Student: The site on this target includes a single cysteine, set in a helix. What protein is it part of, and what is the binder?

Tutor: The target is a SWIM-type domain-containing protein from Lophotrochozoa, and the design is an 83-residue minibinder. All structures and binding outcomes here are computed, not measured.

Student: These are the starting sequences.

Target: MEDICEKLLKEVERSYGETGKLSDDLLSALNCLFHGTLLSALELVDKSSVTKMTSPSGRTVFQVIGASGAPYLCLANLNYCSCPAYNFSVLKKEEHLMCKHVLAMRLSQAMNRCKKLDVTNEEITSMILSLD

Binder: NSHEYIAKLFDLLIELLRLMERGEDKETKKKIEELDKKVDEVYKEAKNSGVIKKFRDQKILESIYEDIKEIIKPFLDIYDRQQ

In silico complex, binder last:
Amino acid sequence: MEDICEKLLKEVERSYGETGKLSDDLLSALNCLFHGTLLSALELVDKSSVTKMTSPSGRTVFQVIGASGAPYLCLANLNYCSCPAYNFSVLKKEEHLMCKHVLAMRLSQAMNRCKKLDVTNEEITSMILSLD
Amino acid sequence: NSHEYIAKLFDLLIELLRLMERGEDKETKKKIEELDKKVDEVYKEAKNSGVIKKFRDQKILESIYEDIKEIIKPFLDIYDRQQ
Repeated sequence: MEDICEKLLKEVERSYGETGKLSDDLLSALNCLFHGTLLSALELVDKSSVTKMTSPSGRTVFQVIGASGAPYLCLANLNYCSCPAYNFSVLKKEEHLMCKHVLAMRLSQAMNRCKKLDVTNEEITSMILSLD
Repeated sequence: NSHEYIAKLFDLLIELLRLMERGEDKETKKKIEELDKKVDEVYKEAKNSGVIKKFRDQKILESIYEDIKEIIKPFLDIYDRQQ
């Protein structure tokens, strides 16, 4: 299933890069995989809720601000999020392929909508270590 | 494995979207008609095999199939009217 998600997200990146918009056909394809999670993720994207944090070492961590204003840390290479919905609905119950924060992170990357923040190597190490 | 049918339908969906970008010519319409038949074959095989057990994965299979058919439907309707 991860391969299918990666193919779709690469197609979003390609098409958005060429047209500057997320077509209705791509929205329908995204809905096939993500259903209700898609709307929630798109709201986070529209609010510019995703920040890509990068250190001089080249390490990256993403922050996603939830609807309540709570910050969550996400890792793109693992499709990981620190939120309870990731652990429960994605890992344990396998009801969703991604939580809304991971999907928002991935869509924000594909659509070049991430805020950017440079952080120190010490700061990014502290953030990664906080994820257990 | 159970994800092979979903992957096949998904690849057909991506192929369809790329064909739609090329516009409406005779060759593109023929490829869409061939794709429509292949989609029905893969979907039927997936349903008959019973290998897709998880409700999440069944829902994804149905959603991809329905999306493909909704995209193709205008072409079939236009073609039928021309006859």

Each trial mutates the parent sequence, meaning the best binder so far. What does R56Y do?

Tutor: Arg56, in binder helix 3, hydrogen-bonds to the backbone of target Glu94 and lies against Glu95, His96 and Leu97. With tyrosine, predicted binding is weaker, and no reliable pose emerges. This acidic loop probably suits a flexible, positive side chain better than an aromatic ring.

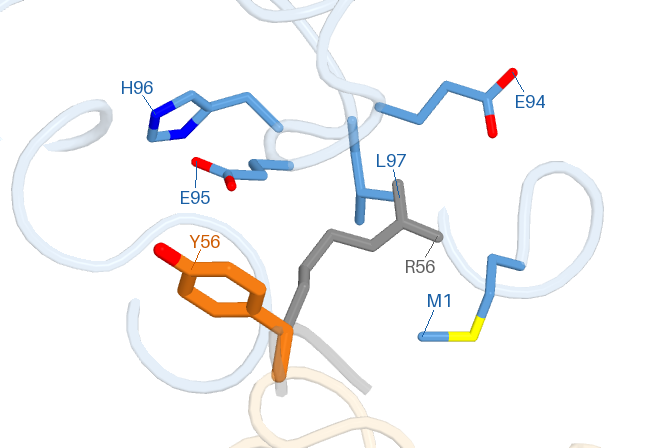
R56Y beside target Glu94 to Leu97, with the old side chain gray, the new one orange and target residues blue. Each close-up shows one of several predicted models, with close polar atoms joined by dashes; the discussion ignores those that don't recur across predictions.

Student: What about I6W+A7L+E21W?

Tutor: All are in binder helix 1. Ile6 touches target Met1 and Ile4, Ala7 touches Ile4, and Glu21 pairs with Arg14 while sitting near the like-charged Glu11. The variant is predicted to bind worse, and its placement is uncertain. Added bulk may crowd the interface, but no single mutation can be blamed.

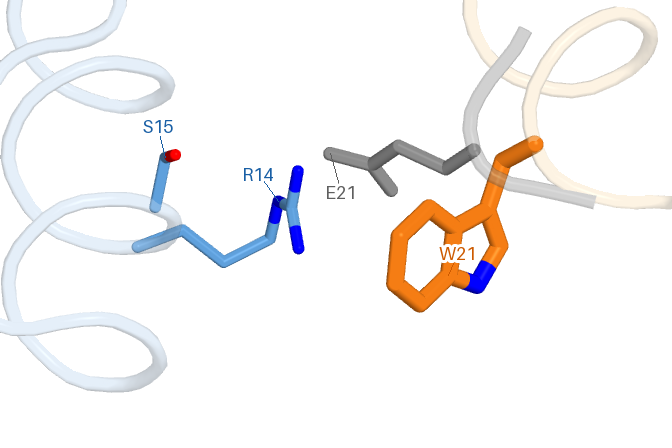
E21W, overlaid on the parent's pose, near target Arg14 and Ser15.

Student: And R18M+K59F+I64V?

Tutor: Binder Arg18 forms a salt bridge with target Glu11, close to Arg14. In helix 3, Lys59 rests on target His35 and Ile64 on Cys32, the cysteine you noticed. Computed binding goes down, with no dependable pose. Losing the bridge could matter, as could either other mutation.

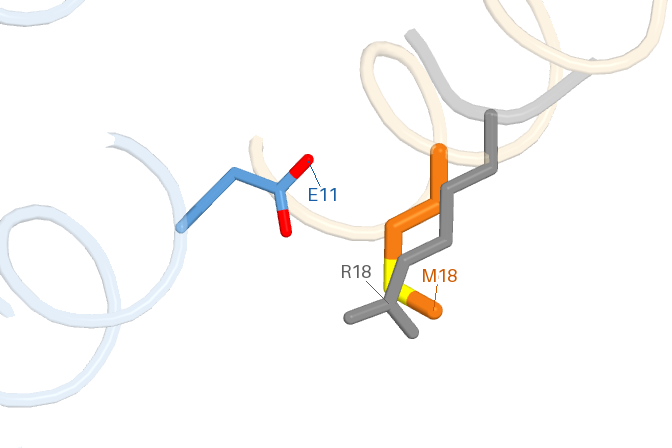
R18M near target Glu11.

Student: How does D11E+L13M+I14L fare?

Tutor: Along binder helix 1, Asp11 pairs with target Lys7, Leu13 touches Ala29 and Ile14 touches Glu11. Predicted binding is about the same, so the parent sequence stays. The new glutamate keeps the salt bridge and methionine keeps Ala29, while Leu14 makes no lasting contact. Preserving each side chain's character seems to be tolerated.

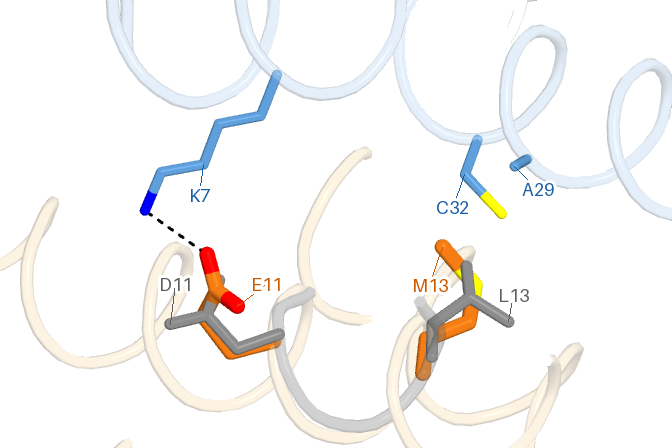
L13M and D11E with target Lys7, Ala29 and Cys32.

Student: What happens with M20R?

Tutor: Met20, in binder helix 1, has no consistent contact with the target. Predicted binding becomes much stronger, and M20R enters the parent sequence. Arg20 forms a salt bridge with target Asp25, so the likely gain is a long, positive side chain reaching a charge that methionine cannot pair with.

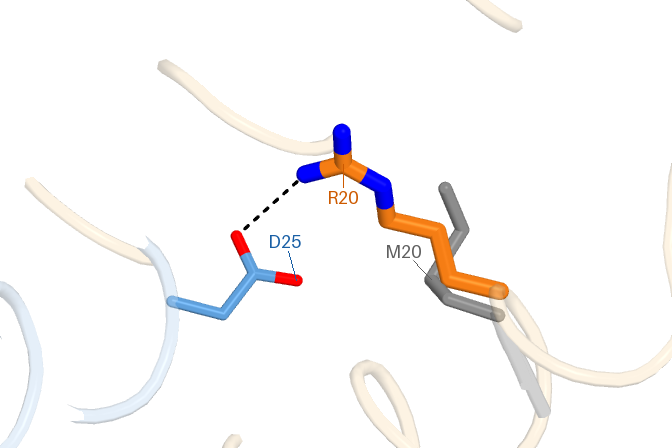
M20R beside target Asp25.

Student: What does L17E do?

Tutor: Binder Leu17, about a turn from Arg20, lies against the same target Asp25. The modelled interface deteriorates sharply, and the binder has no convincing placement. Glutamate probably brings a repelling charge next to Asp25 while removing nonpolar packing.

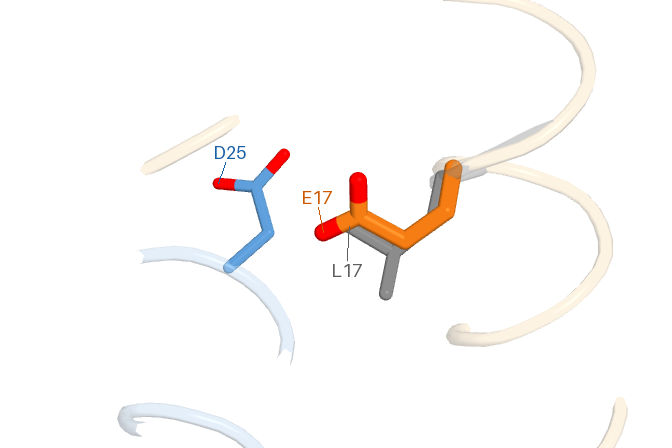
L17E, overlaid on the parent's pose, beside target Asp25.

Student: And F10V?

Tutor: Phe10, in binder helix 1, contacts target Ile4 and Leu8. Computed binding goes up greatly, and F10V is carried forward. Val10 touches Ile4 and Lys7. Binder Asp11 and Ile14 now pack against Lys7 too, and Leu17 reaches target Leu26, although Lys59's contact and Ser63's hydrogen bond with target His35 disappear. The smaller side chain may let helix 1 settle more closely.

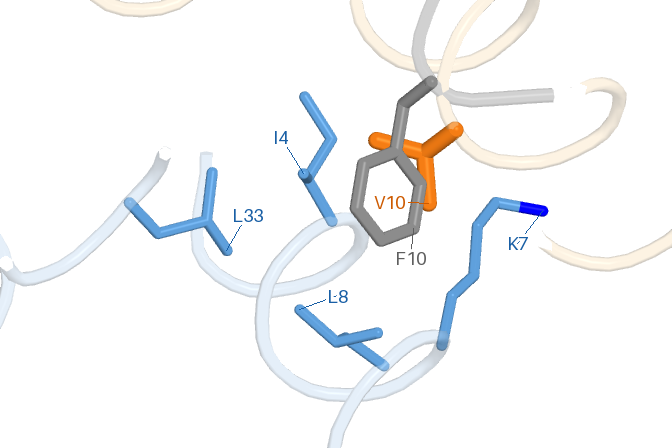
F10V among target Ile4, Lys7, Leu8 and Leu33.

Student: What comes of D67L?

Tutor: Asp67, in binder helix 3, hydrogen-bonds to target Ser28 and touches Cys32. Predicted binding barely moves, and the mutation is set aside. Leucine contacts Ser28, Ala29 and Cys32, so extra nonpolar packing may simply offset the lost hydrogen bond.

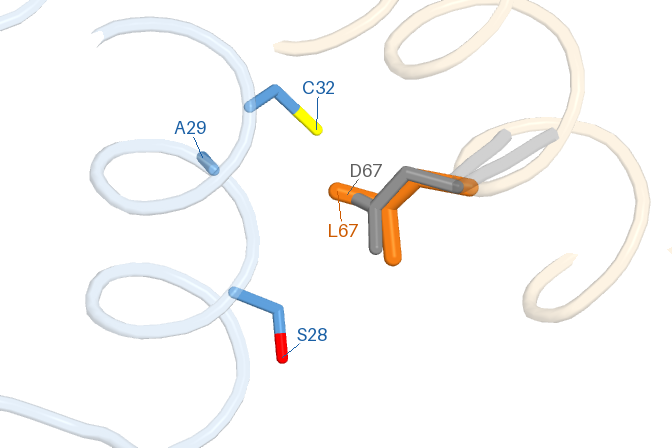
D67L against target Ser28, Ala29 and Cys32.

Student: What about I14H+R18D+R56Y?

Tutor: Binder Ile14 lies on target Lys7 and Glu11, Arg18 pairs with Glu11, and Arg56 holds the loop around Glu94. This variant is predicted to bind far worse, with no trustworthy pose. Aspartate could repel Glu11, and R56Y is unfavorable alone in the starting design, but their shares here are unknown.

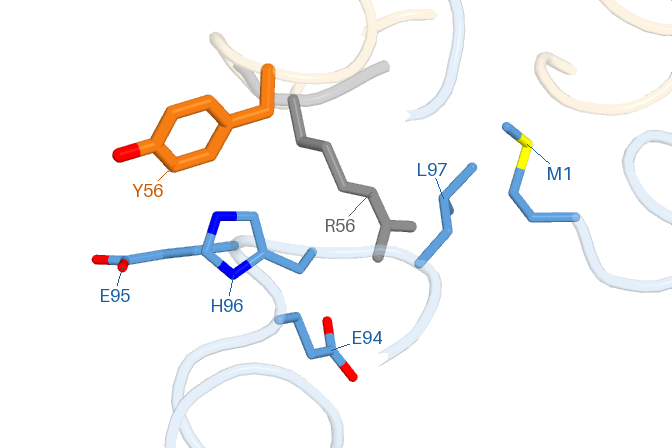
R56Y, overlaid on the parent's pose, near target Glu94 to Leu97.

Student: And I6L+D67L+I71L?

Tutor: Binder Ile6 touches target Met1 and Ile4, Asp67 meets Ser28 and Cys32, and Ile71, further along helix 3, just grazes Asp25. The modelled interface improves, and all three join the parent sequence. Leu6 keeps only Met1, Leu67 adds Ala29, and Leu71 still grazes Asp25. Elsewhere, binder Ile14 gains Leu8 and Lys59 regains His35, while Ala7 loses Ile4 and Ile60 loses Met1. D67L alone makes little difference, so the other mutations or the combination presumably matter, though the contacts do not show how.

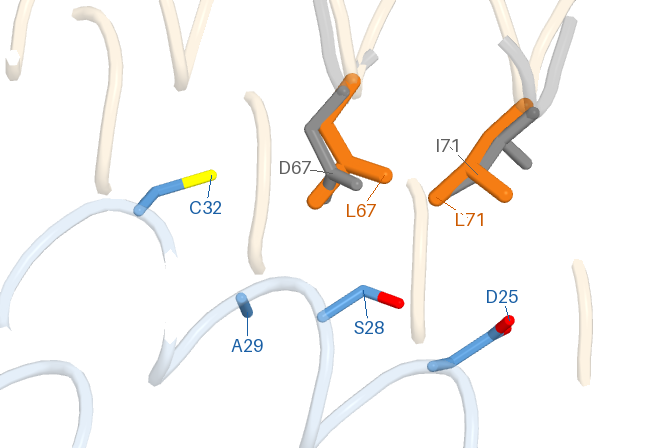
D67L and I71L with target Asp25, Ser28, Ala29 and Cys32.

Student: What does I60K do?

Tutor: Ile60, in binder helix 3, sits against target Leu33 and Leu97. Predicted binding is weaker. Lysine still touches both leucines, but binder Arg56 loses His96 and Leu97, and Lys59 loses His35, despite new contacts at Leu6, Arg18 and Leu71. A charge probably sits poorly on this hydrophobic patch and unsettles its neighbors.

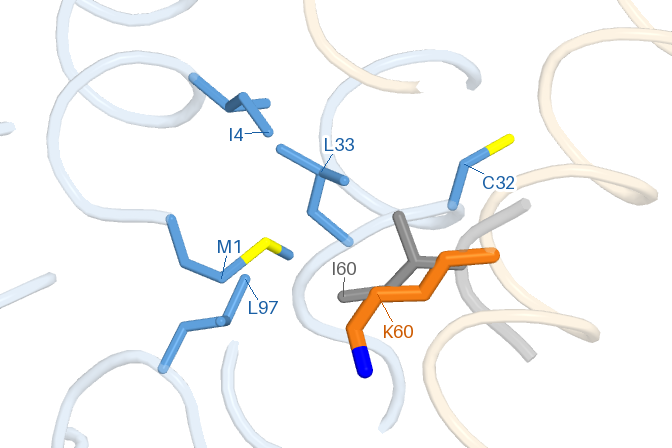
I60K near target Cys32, Leu33 and Leu97.

Student: How about E21S?

Tutor: Binder Glu21 pairs with target Arg14 but also lies near the acidic Glu11 and Glu18. Computed binding is essentially unchanged, and Glu21 stays. Serine makes no persistent contact, so losing attraction and repulsion together may roughly cancel.

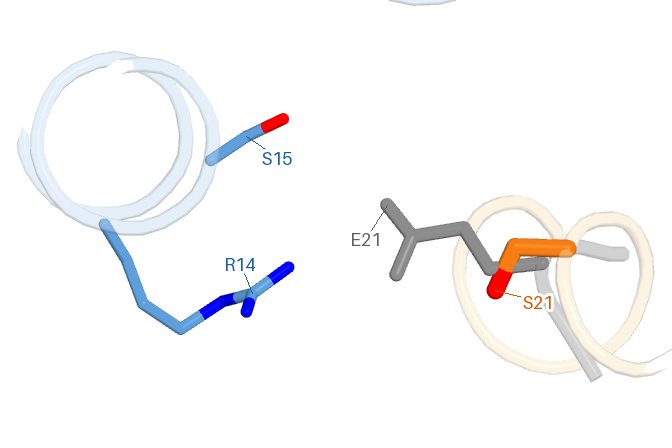
E21S near target Arg14 and Ser15.

Student: What happens with H3W+R20A+R56E?

Tutor: His3, early in binder helix 1, touches target Met1, Arg20 pairs with Asp25, and Arg56 lies along Glu94 to Leu97. Computed binding goes down. Trp3 keeps Met1, but Ala20 loses the salt bridge and Glu56 only brushes Glu95. Binder Leu17, Lys59 and Ile60 also shed contacts, while Val10 and Arg18 gain some. Removing the arginines from acidic partners is the likely cost, consistent with the single mutations at those positions.

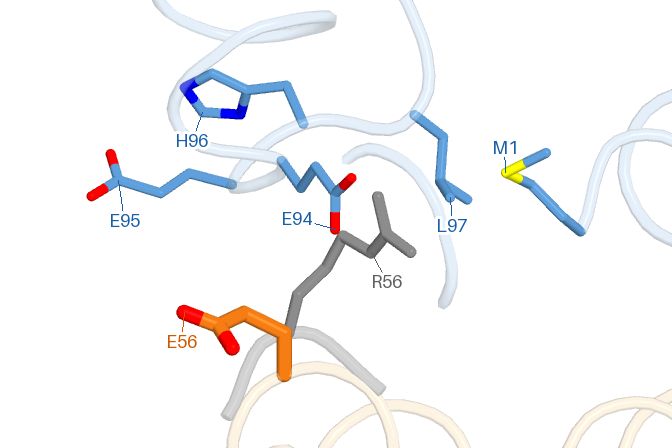
R56E beside target Glu94 to Leu97.

Student: And E21Q?

Tutor: Binder Glu21 again starts between an attractive target Arg14 and the repelling Glu11 and Glu18. The modelled interface holds level, so the parent sequence stands. Glutamine only skims Arg14 and Ser15, and binder Arg18 gains contact with Arg14. As with serine, the charge here appears dispensable.

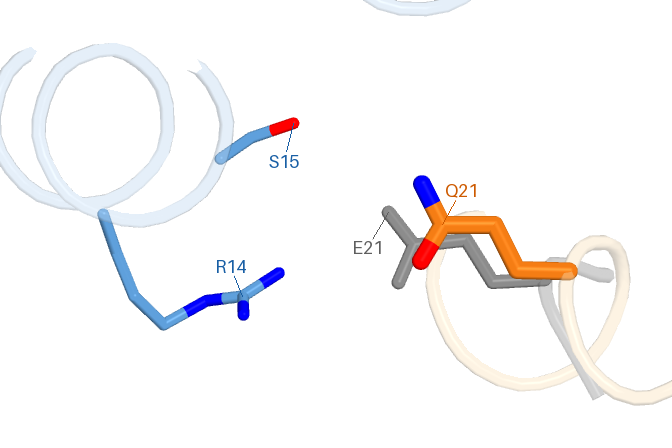
E21Q near target Arg14 and Ser15.

Student: What does S63D do?

Tutor: Ser63, in binder helix 3, rests on target Cys32. The variant is predicted to bind about equally well and is not kept. Aspartate retains Cys32 and hydrogen-bonds to His35, while binder Ile14 loses Leu8. The added bond may be worth little because water competes for the same groups.

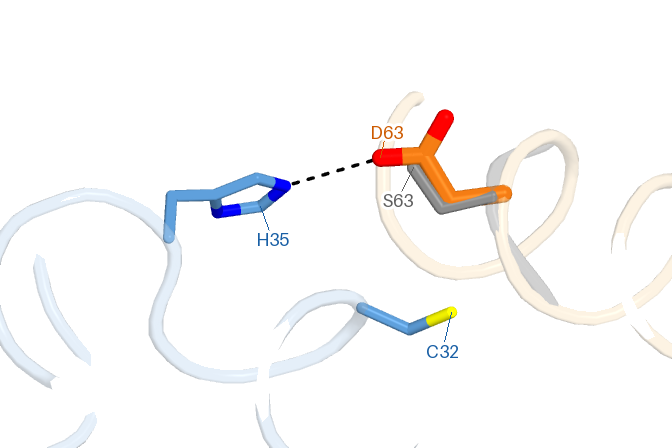
S63D with target Cys32 and His35.

Student: And L67F?

Tutor: Binder Leu67 covers target Ser28, Ala29 and Cys32. Predicted binding stays much the same, and leucine remains. The ring additionally reaches Asp25, but binder Ile14 loses Leu8, Leu17 loses Leu26, and Ile64 loses Cys32. Local gains seem to be paid for elsewhere.

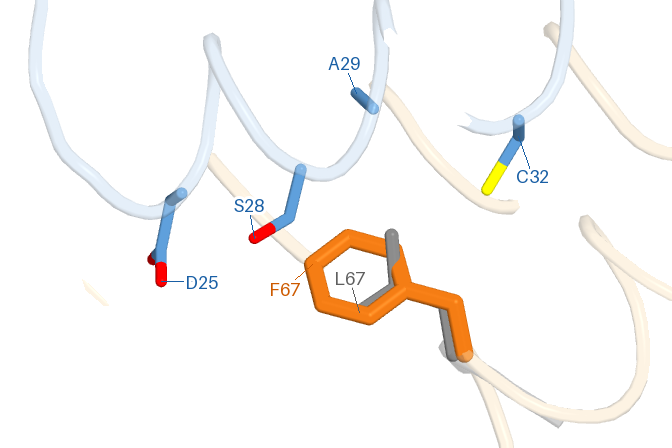
L67F against target Asp25, Ser28, Ala29 and Cys32.

Student: Which design is best overall?

Tutor: The one carrying I6L+F10V+M20R+D67L+I71L. It is predicted to bind far better than the start, with a confidently modelled interface.

Final binder: NSHEYLAKLVDLLIELLRLRERGEDKETKKKIEELDKKVDEVYKEAKNSGVIKKFRDQKILESIYELIKELIKPFLDIYDRQQ

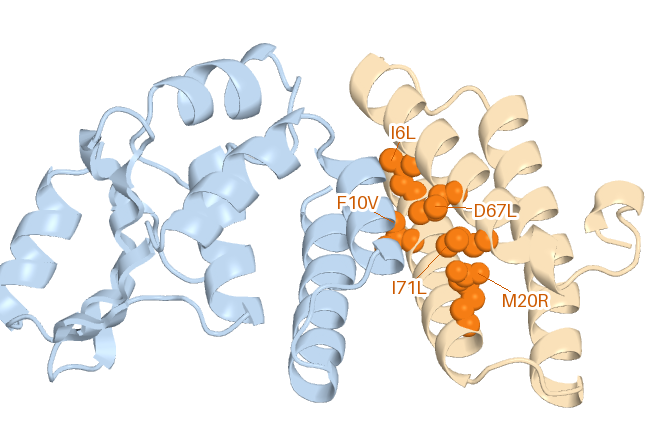
The final complex, with the target pale blue, the binder pale orange and side chains that differ from the start as orange spheres.

Student: So what does this target want from a binder?

Tutor: The predictions favor nonpolar packing flanked by arginines that meet the target's acids. In binder helix 1, that means a compact valine rather than phenylalanine at 10, against target Ile4 and Lys7, with leucine at 17 and arginine at 20, both at Asp25. In helix 3, it means arginine at 56 along the Glu94 loop and a hydrophobic residue at 60 on Leu33 and Leu97.

The best model also pairs binder Asp11 with target Lys7 and Arg18 with Glu11, and packs Ile14 on Leu8 and Ile64 on Cys32, though no trial tests these alone. Binder positions 21, 63 and 67 tolerate several side chains without predicted gain. The predictions argue against glutamate at 17, lysine at 60 and tyrosine at 56, and more tentatively against acids at 18 or 56 or added bulk at several helix 1 positions at once.